# A nanobody against a SpoIIAA-like protein

## The starting design

The target is a SpoIIAA-like protein from Malonomonas rubra, and the binder is a 117-residue nanobody. Every complex described here is a model, and every binding outcome is a prediction drawn from those models.

Target sequence: MNLDLNFDSKRNLMRQILHGACSIPDLASIFKEMRKFNIKPDLRIYTDITDADLKGANYNSVSLLEKHLDEFIDHYLPVRKAIVVESLLEFGIARMYQTLAEKDGFEVQVFKCSDEAYRWLEN

Starting nanobody: QVQLQESGGGLVQAGGSLRLSCAASGSLSSNAVLGWYRQAPGKQRELVAVIDTTYALYADSVKGRFTISRDNAKNTVYLQMDSLRPEDTAVYYCNAVMLLVGIVDYWGQGTQVTVSS

Co-folded model of the target and the binder:
């Protein structure tokens, strides 16, 4: 699994950039890596899936991912998550996640432009 | 401002067909992503199909049975639903996402589709 994970502590901003095929089995590894950062409430998440291979993704895989991430998200509410997409497939997967994940205190938004995503996160 | 109005819902027997239409009033960008979502009682809203200028994408549960299409001259999106199953029973919502400076999300009021066994 190829995930570039970076945390900007001044902005309380987590950047996640996905490359290649996304695997579900390493979710514990992802949470372990995220716990290394001094994350505070009012977390901002930038997720770029434009280079991800999503051909195996479906409603069930997105639902499982959402369930695992939701427990993490709850510790840092309120949270904003921007998902950057390019293709219609990426848009569809991001919208599936958005409809499953959004709740009071957790906003999810889909963008085709990184600059727009960062601007939205900074507000 | 864009307003979306769905039509074509109703009661149909399993194995039957329906065609949903969604007309937009106002100005839609030609590169908007249009789509259909559905919500069954007690469930969350789920994506059914989306379309941009080039491609369509379908939820696995409807692939091969439903067809989304778009008529830009009429500002209308359609969902042809064939081989309907009782599990397709839901309120169907039209959606438009404007990909301008920022994302602007428009929803219709929904149309009921009921598939009887």
């Amino acid at each position: 699994m190829n995930l570039d994970l970076n945390f900007d502590s001044k902005r309380n901003l987590m950047r996640q950039i996905l490359h290649g095929a996304c695997s579900i089995p390493d979710l514990a590894s992802i949470f372990k890596e995220m716990r290394k950062f001094n994350i505070k409430p009012d977390l901002r998440i930038y997720t770029d899936i434009t280079d991800a291979d999503l051909k195996g993704a479906n409603y069930n895989s997105v639902s499982l991912l959402e369930k695992h991430l939701d427990e993490f998200i709850d510790h840092y509410l309120p949270v904003r998550k921007a998902i950057v997409v390019e293709s219609l497939l990426e848009f569809g997967i991001a919208r599936m996640y958005q409809t499953l994940a959004e709740k009071d205190g957790f906003e999810v938004q889909v963008f085709k432009c990184s600059d727009e995503a960062y601007r939205w996160l900074e507000n | 401002q864009v307003q979306l109005q769905e039509s074509g819902g109703g009661l149909v027997q399993a194995g039957g067909s329906l065609r949903l239409s969604c007309a937009a009033s106002g100005s839609l960008s030609s590169n908007a992503v249009l789509g259909w979502y559905r919500q069954a009682p007690g469930k969350q809203r789920e994506l059914v199909a989306v379309i941009d200028t080039t491609y369509a994408l379908y939820a696995d549960s409807v692939k091969g049975r439903f067809t989304i299409s778009r008529d830009n001259a009429k500002n209308t999106v359609y969902l042809q639903m064939d081989s309907l199953r009782p599990e397709d029973t839901a309120v169907y919502y039209c959606n438009a996402v404007m990909l301008l400076v920022g994302i602007v999300d428009y929803w219709g009021q929904g149309t009921q589709v009921t598939v009887s066994s």

Residues are numbered sequentially along each chain, without an antibody numbering scheme.

The nanobody lies along a target helix. Its Val50, Asp52 and Leu57 gather around target Leu88, while Val33, Val50 and Val97 meet target Phe91. Target Arg95 forms hydrogen bonds with binder Tyr37 and Asn95 and a salt bridge with Asp105. In the framework, Leu47 covers target Gly92 and Met96, and Gln44 hydrogen-bonds to the backbone of target Leu100. From CDR3, Leu99 reaches target Lys112, and Ile103 rests on a neighbouring strand.

All substitutions are in the nanobody. Each mutant is compared with its parent, the best design up to that point.

## CDR2 and CDR3 across the helix and strand

The first mutant combines Leu57Phe with Gly102Asp. Leu57 sits against target Leu88 and Leu89, while Gly102 has no stable contact. Predicted binding is far weaker, and no reliable pose emerges. The ring may crowd the helix, or CDR3 may tolerate aspartate poorly.

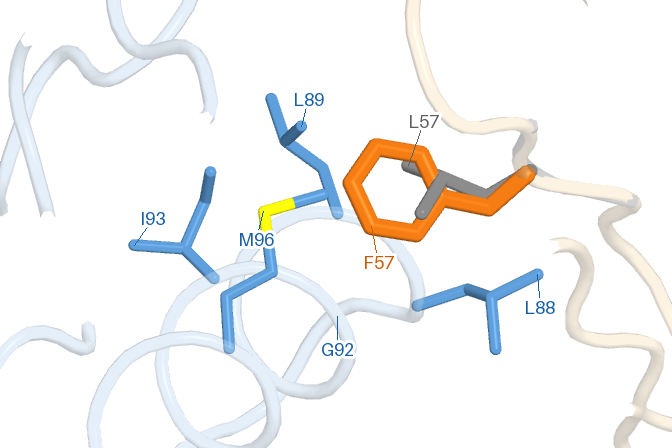
Leu57Phe laid onto the parent's pose, with the old side chain gray, the new one orange, and target residues including Leu88 and Leu89 blue. Only one of the repeated predictions is pictured each time, with dashes for its possible hydrogen bonds; a bond that most other predictions lack is treated as absent in the text.

Gly102Ile and Ile103Val alter that same glycine and its neighbour, which lies on target Gln109 and Phe111. The mutant ranks worse and cannot be placed with confidence. Valine may reach the strand less well, or a branched residue at 102 may restrict the loop.

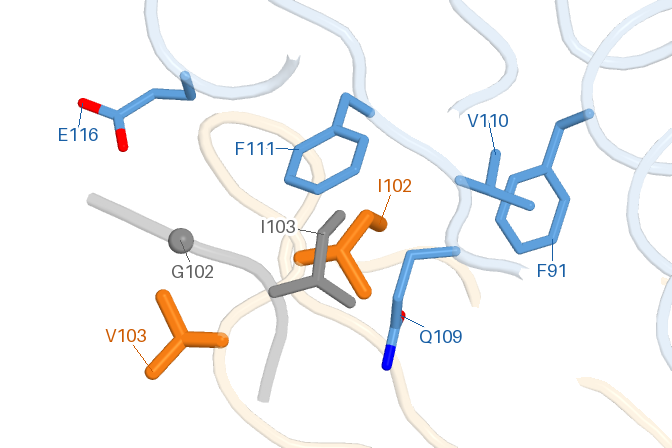
Ile103Val and Gly102Ile near target Gln109, Val110 and Phe111.

Tyr55Glu and Ala56Thr replace CDR2 residues that only graze target Leu88. Together they are predicted to boost binding, and this mutant becomes the parent. The pose shifts, Glu55 settles against Leu88, and binder Leu57 now also meets target Gly92. Thr56 stays peripheral. A closer seating of CDR2 may explain the gain, though neither substitution can be credited alone.

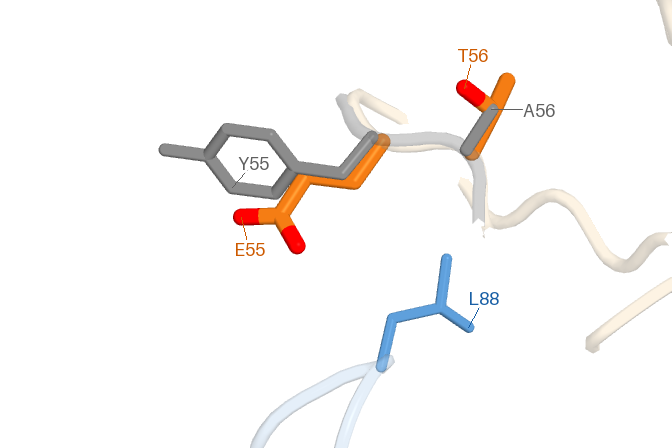
Tyr55Glu and Ala56Thr beside target Leu88.

Leu57Ile reshapes the side chain on target Leu88, Leu89 and Gly92, while Asp105Glu lengthens the salt-bridge partner of target Arg95. The modelled interaction gets much weaker, with no dependable pose. Both substitutions preserve chemical character, which suggests that exact geometry matters at one or both sites.

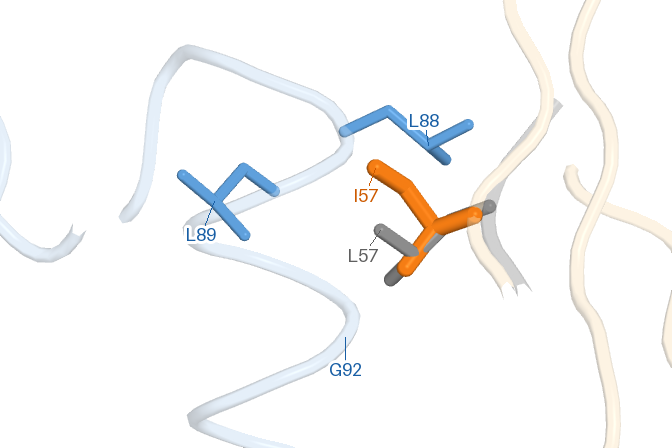
Leu57Ile near target Leu88, Leu89 and Gly92.

Next, Val50Gln accompanies Gly102Asp. Val50 touches target Leu88 and Phe91, and Gly102 still lacks a steady partner. The pair is expected to hurt badly, and the model finds no convincing placement. An amide could be costly in this hydrophobic patch, but Gly102Asp has now appeared in two poor mutants and could be responsible.

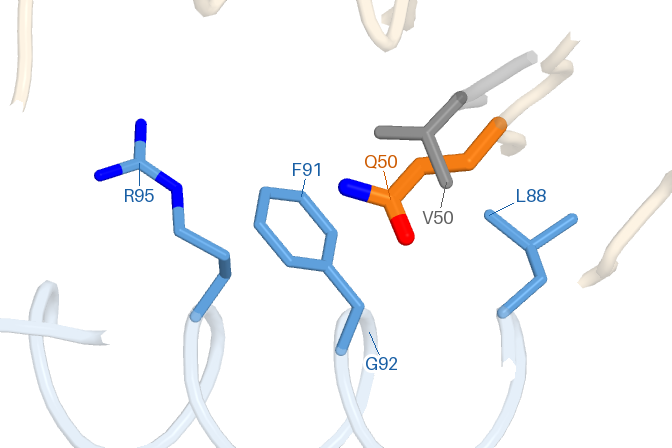
Val50Gln among target Leu88, Phe91, Gly92 and Arg95.

## The interface rim and the Phe91 patch

Thr56Met changes a residue that brushes target Leu88, and Gly102Ser adds a small side chain at a position with no lasting contact. Predicted binding is essentially unchanged, so the parent stays. Neither residue gains a partner. Position 102 apparently does not require glycine.

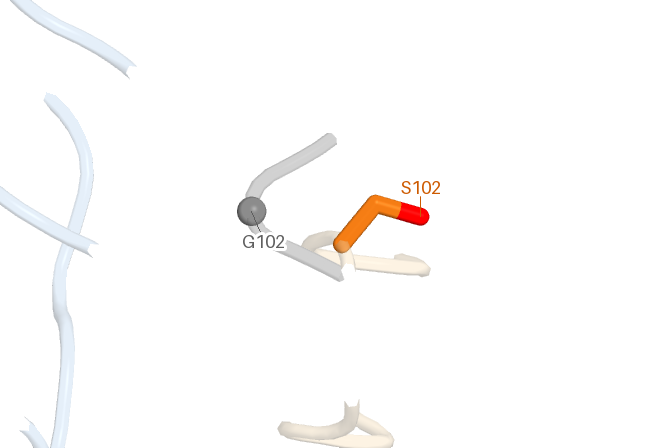
Gly102Ser, with the parent laid onto the new pose and no target residue close enough to draw.

Val33Ile enlarges a CDR1 residue on target Phe91, and Val101Gly removes a CDR3 side chain that has no regular contact. This mutant ranks better and is carried forward. Ile33 keeps the Phe91 contact, and Gly101 comes just within reach of target Glu116. Fuller packing, a more flexible loop, or both could account for the gain.

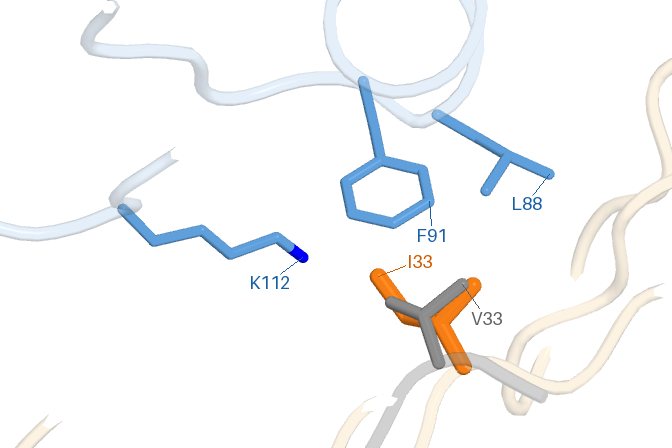
Val33Ile near target Leu88, Phe91 and Lys112.

Ile51Asn and Leu57Tyr both fall in CDR2, where Ile51 skims target Leu88 and Leu57 covers Leu88, Leu89 and Gly92. They are predicted to diminish binding sharply, leaving the pose uncertain. Tyrosine may fit the helix poorly, and asparagine may unsettle a position that usually faces the nanobody's core.

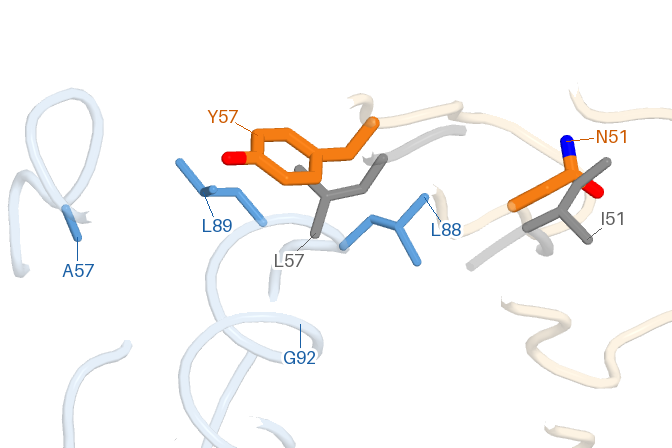
Leu57Tyr and Ile51Asn, shown with target Ala57, Leu88, Leu89 and Gly92.

Thr54Val changes a residue with no consistent target contact, and Gly101Val restores valine where glycine lightly touches target Glu116. The modelled interaction gets weaker. Neither valine engages the target, and the Glu116 contact disappears, although binder Ile33 gains target Leu88. Valine's branching may suit the loop at 101 poorly, but Thr54Val could also contribute.

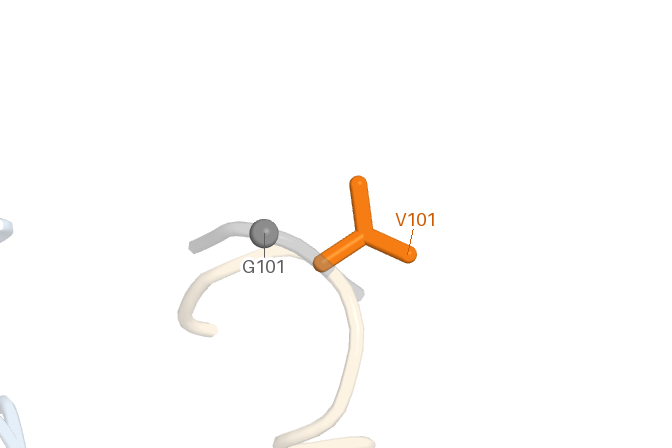
Gly101Val, with no target residue near enough to be shown.

## Around Arg95, Phe91 and the adjoining strand

Asn95Gln lengthens a hydrogen-bond partner of target Arg95. It comes with Ile103Tyr, at a residue now lying along target Gln109, Val110 and Phe111. The mutant ranks far worse and yields no trustworthy pose. The longer amide may misalign the hydrogen bond, or the ring may be too large for its site.

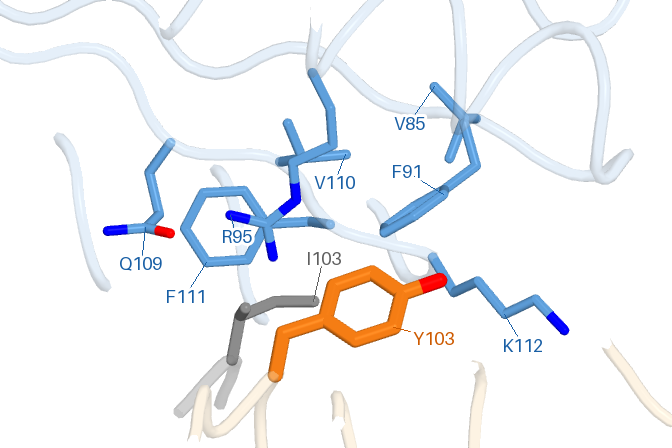
Ile103Tyr with nearby target residues including Arg95, Gln109, Val110 and Phe111.

Ile33Phe puts a ring where isoleucine meets target Phe91, and Gly102Lys adds a long, charged side chain where glycine now grazes target Glu116. Predicted binding is much weaker, and no pose is well supported. Any attraction between lysine and Glu116 is evidently insufficient, and crowding at either position is plausible.

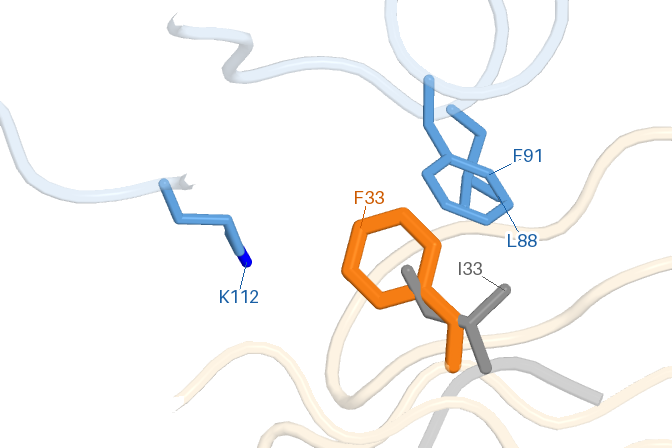
Ile33Phe beside target Leu88, Phe91 and Lys112.

Asp52Ile and Val97Gln replace residues resting on target Leu88 and Phe91, respectively. The combination is expected to hurt severely, and the binder's placement becomes unreliable. Glutamine may be too polar for the Phe91 patch, while Asp52 may help shape CDR2 in a way isoleucine cannot.

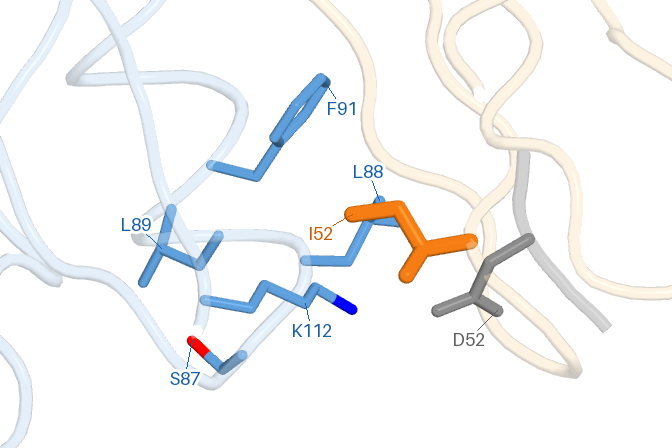
Asp52Ile laid onto the parent's pose, near target Ser87, Leu88, Leu89, Phe91 and Lys112.

Thr56Ser trims a residue on the fringe of target Leu88, and Ile103Gln makes the contact with target Gln109, Val110 and Phe111 polar. The modelled interaction gets stronger, giving a new parent. Gln103 hydrogen-bonds to target Gln98 and the backbone of Val110, and still lies against Val110. Binder Gly101 gains a backbone hydrogen bond to target Glu116 and Leu99 reaches target Phe91, while Leu57 loses target Gly92. Ser56 remains marginal, so the new CDR3 contacts are the likelier explanation.

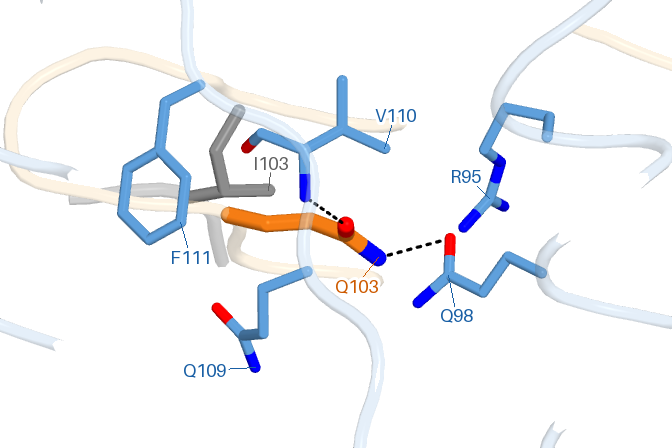
Ile103Gln among target Arg95, Gln98, Gln109, Val110 and Phe111.

## CDR3 near Glu116 and CDR2 near Leu88

Ser56Val again varies the residue skirting target Leu88, while Gly101Leu replaces the glycine whose backbone bonds to target Glu116. The mutant ranks about level with the parent, which is retained. Val56 stays peripheral, Leu101 only brushes Glu116, and binder Leu57 regains target Gly92. That hydrogen bond therefore seems dispensable, or its loss is offset.

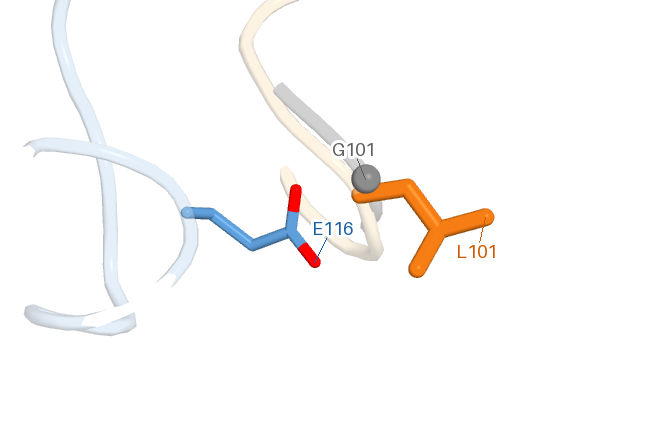
Gly101Leu beside target Glu116.

Leu57Trp enlarges the residue on target Leu88 and Leu89, and Gln103Lys replaces the amide bonded to target Gln98 and Val110. The pair is predicted to diminish binding greatly. Trp57 extends to target Gly92 and Met96, but binder Leu47 loses Met96, and Lys103 holds no steady contact. Binder Val50 regains target Phe91. The lost hydrogen bonds probably matter, and tryptophan may partly displace existing packing.

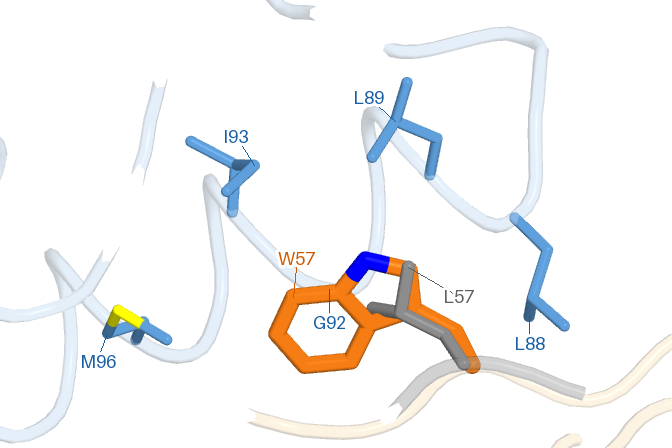
Leu57Trp over target Leu88, Leu89, Gly92, Ile93 and Met96.

Asp52Trp changes a residue against target Leu88, and Leu99Ile changes one spanning target Phe91 and Lys112. Predicted binding is far weaker. Trp52 touches both Leu88 and Lys112, but Ile99 keeps only Lys112, and binder Gly101 loses its bond to target Glu116. CDR3 may be seated less well, although these contacts do not fully explain so large a drop.

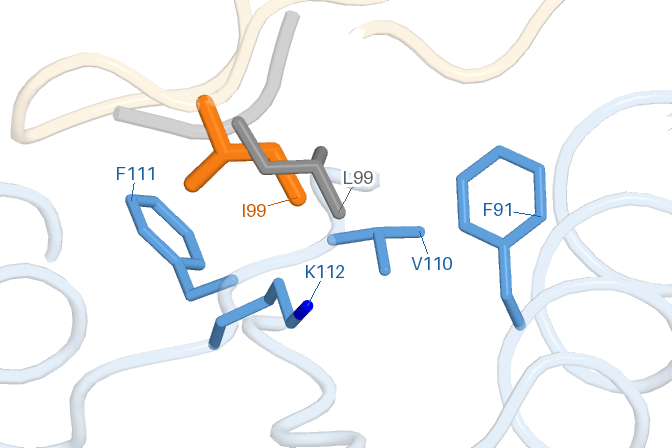
Leu99Ile near target Phe91, Val110, Phe111 and Lys112.

## What the target favors

The best design is the Thr56Ser and Ile103Gln mutant. Relative to the start it carries Val33Ile, Tyr55Glu, Ala56Ser, Val101Gly and Ile103Gln. It ranks far better than the starting design, and its interface is predicted with confidence.

Final nanobody: QVQLQESGGGLVQAGGSLRLSCAASGSLSSNAILGWYRQAPGKQRELVAVIDTTESLYADSVKGRFTISRDNAKNTVYLQMDSLRPEDTAVYYCNAVMLLGGQVDYWGQGTQVTVSS

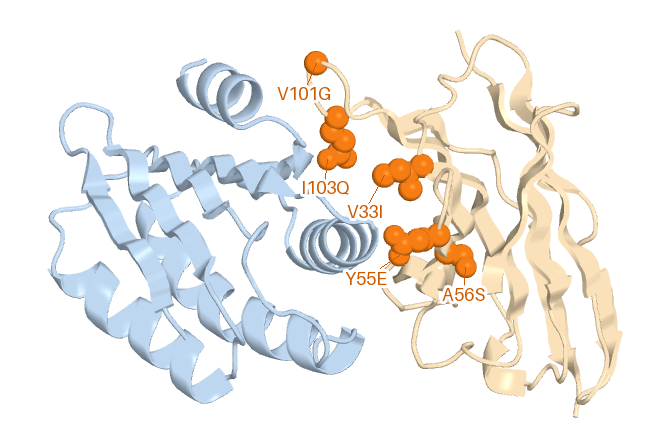
The final complex, with the target pale blue, the binder pale orange, and side chains that differ from the start as orange spheres.

Because substitutions come in pairs, preferences at single positions remain inferences. Over target Leu88, Leu89 and Phe91, the predictions favor moderate aliphatic side chains: binder Ile33, Val50, Leu57, Val97 and Leu99, with Asp52 retained alongside. Target Arg95 appears well served by binder Tyr37, Asn95 and Asp105. Framework Gln44 and Leu47 cover the far end of the helix, though neither is tested.

At binder position 103, the predictions favor glutamine, whose neutral amide can bond to both target Gln98 and the Val110 backbone. The rim is more permissive. Position 56 accepts varied residues, Glu55 is compatible with the edge of target Leu88, position 101 takes glycine or leucine, and position 102 takes glycine or serine.

The predictions disfavor mutants with aromatic rings at binder positions 33, 52, 57 or 103, glutamine at 50 or 97, lysine at 103, or charged or bulky residues at 102. Even conservative substitutions at 57, 95, 99 and 105 appear only in much lower-ranking mutants, so the existing side chains there are the safer choice.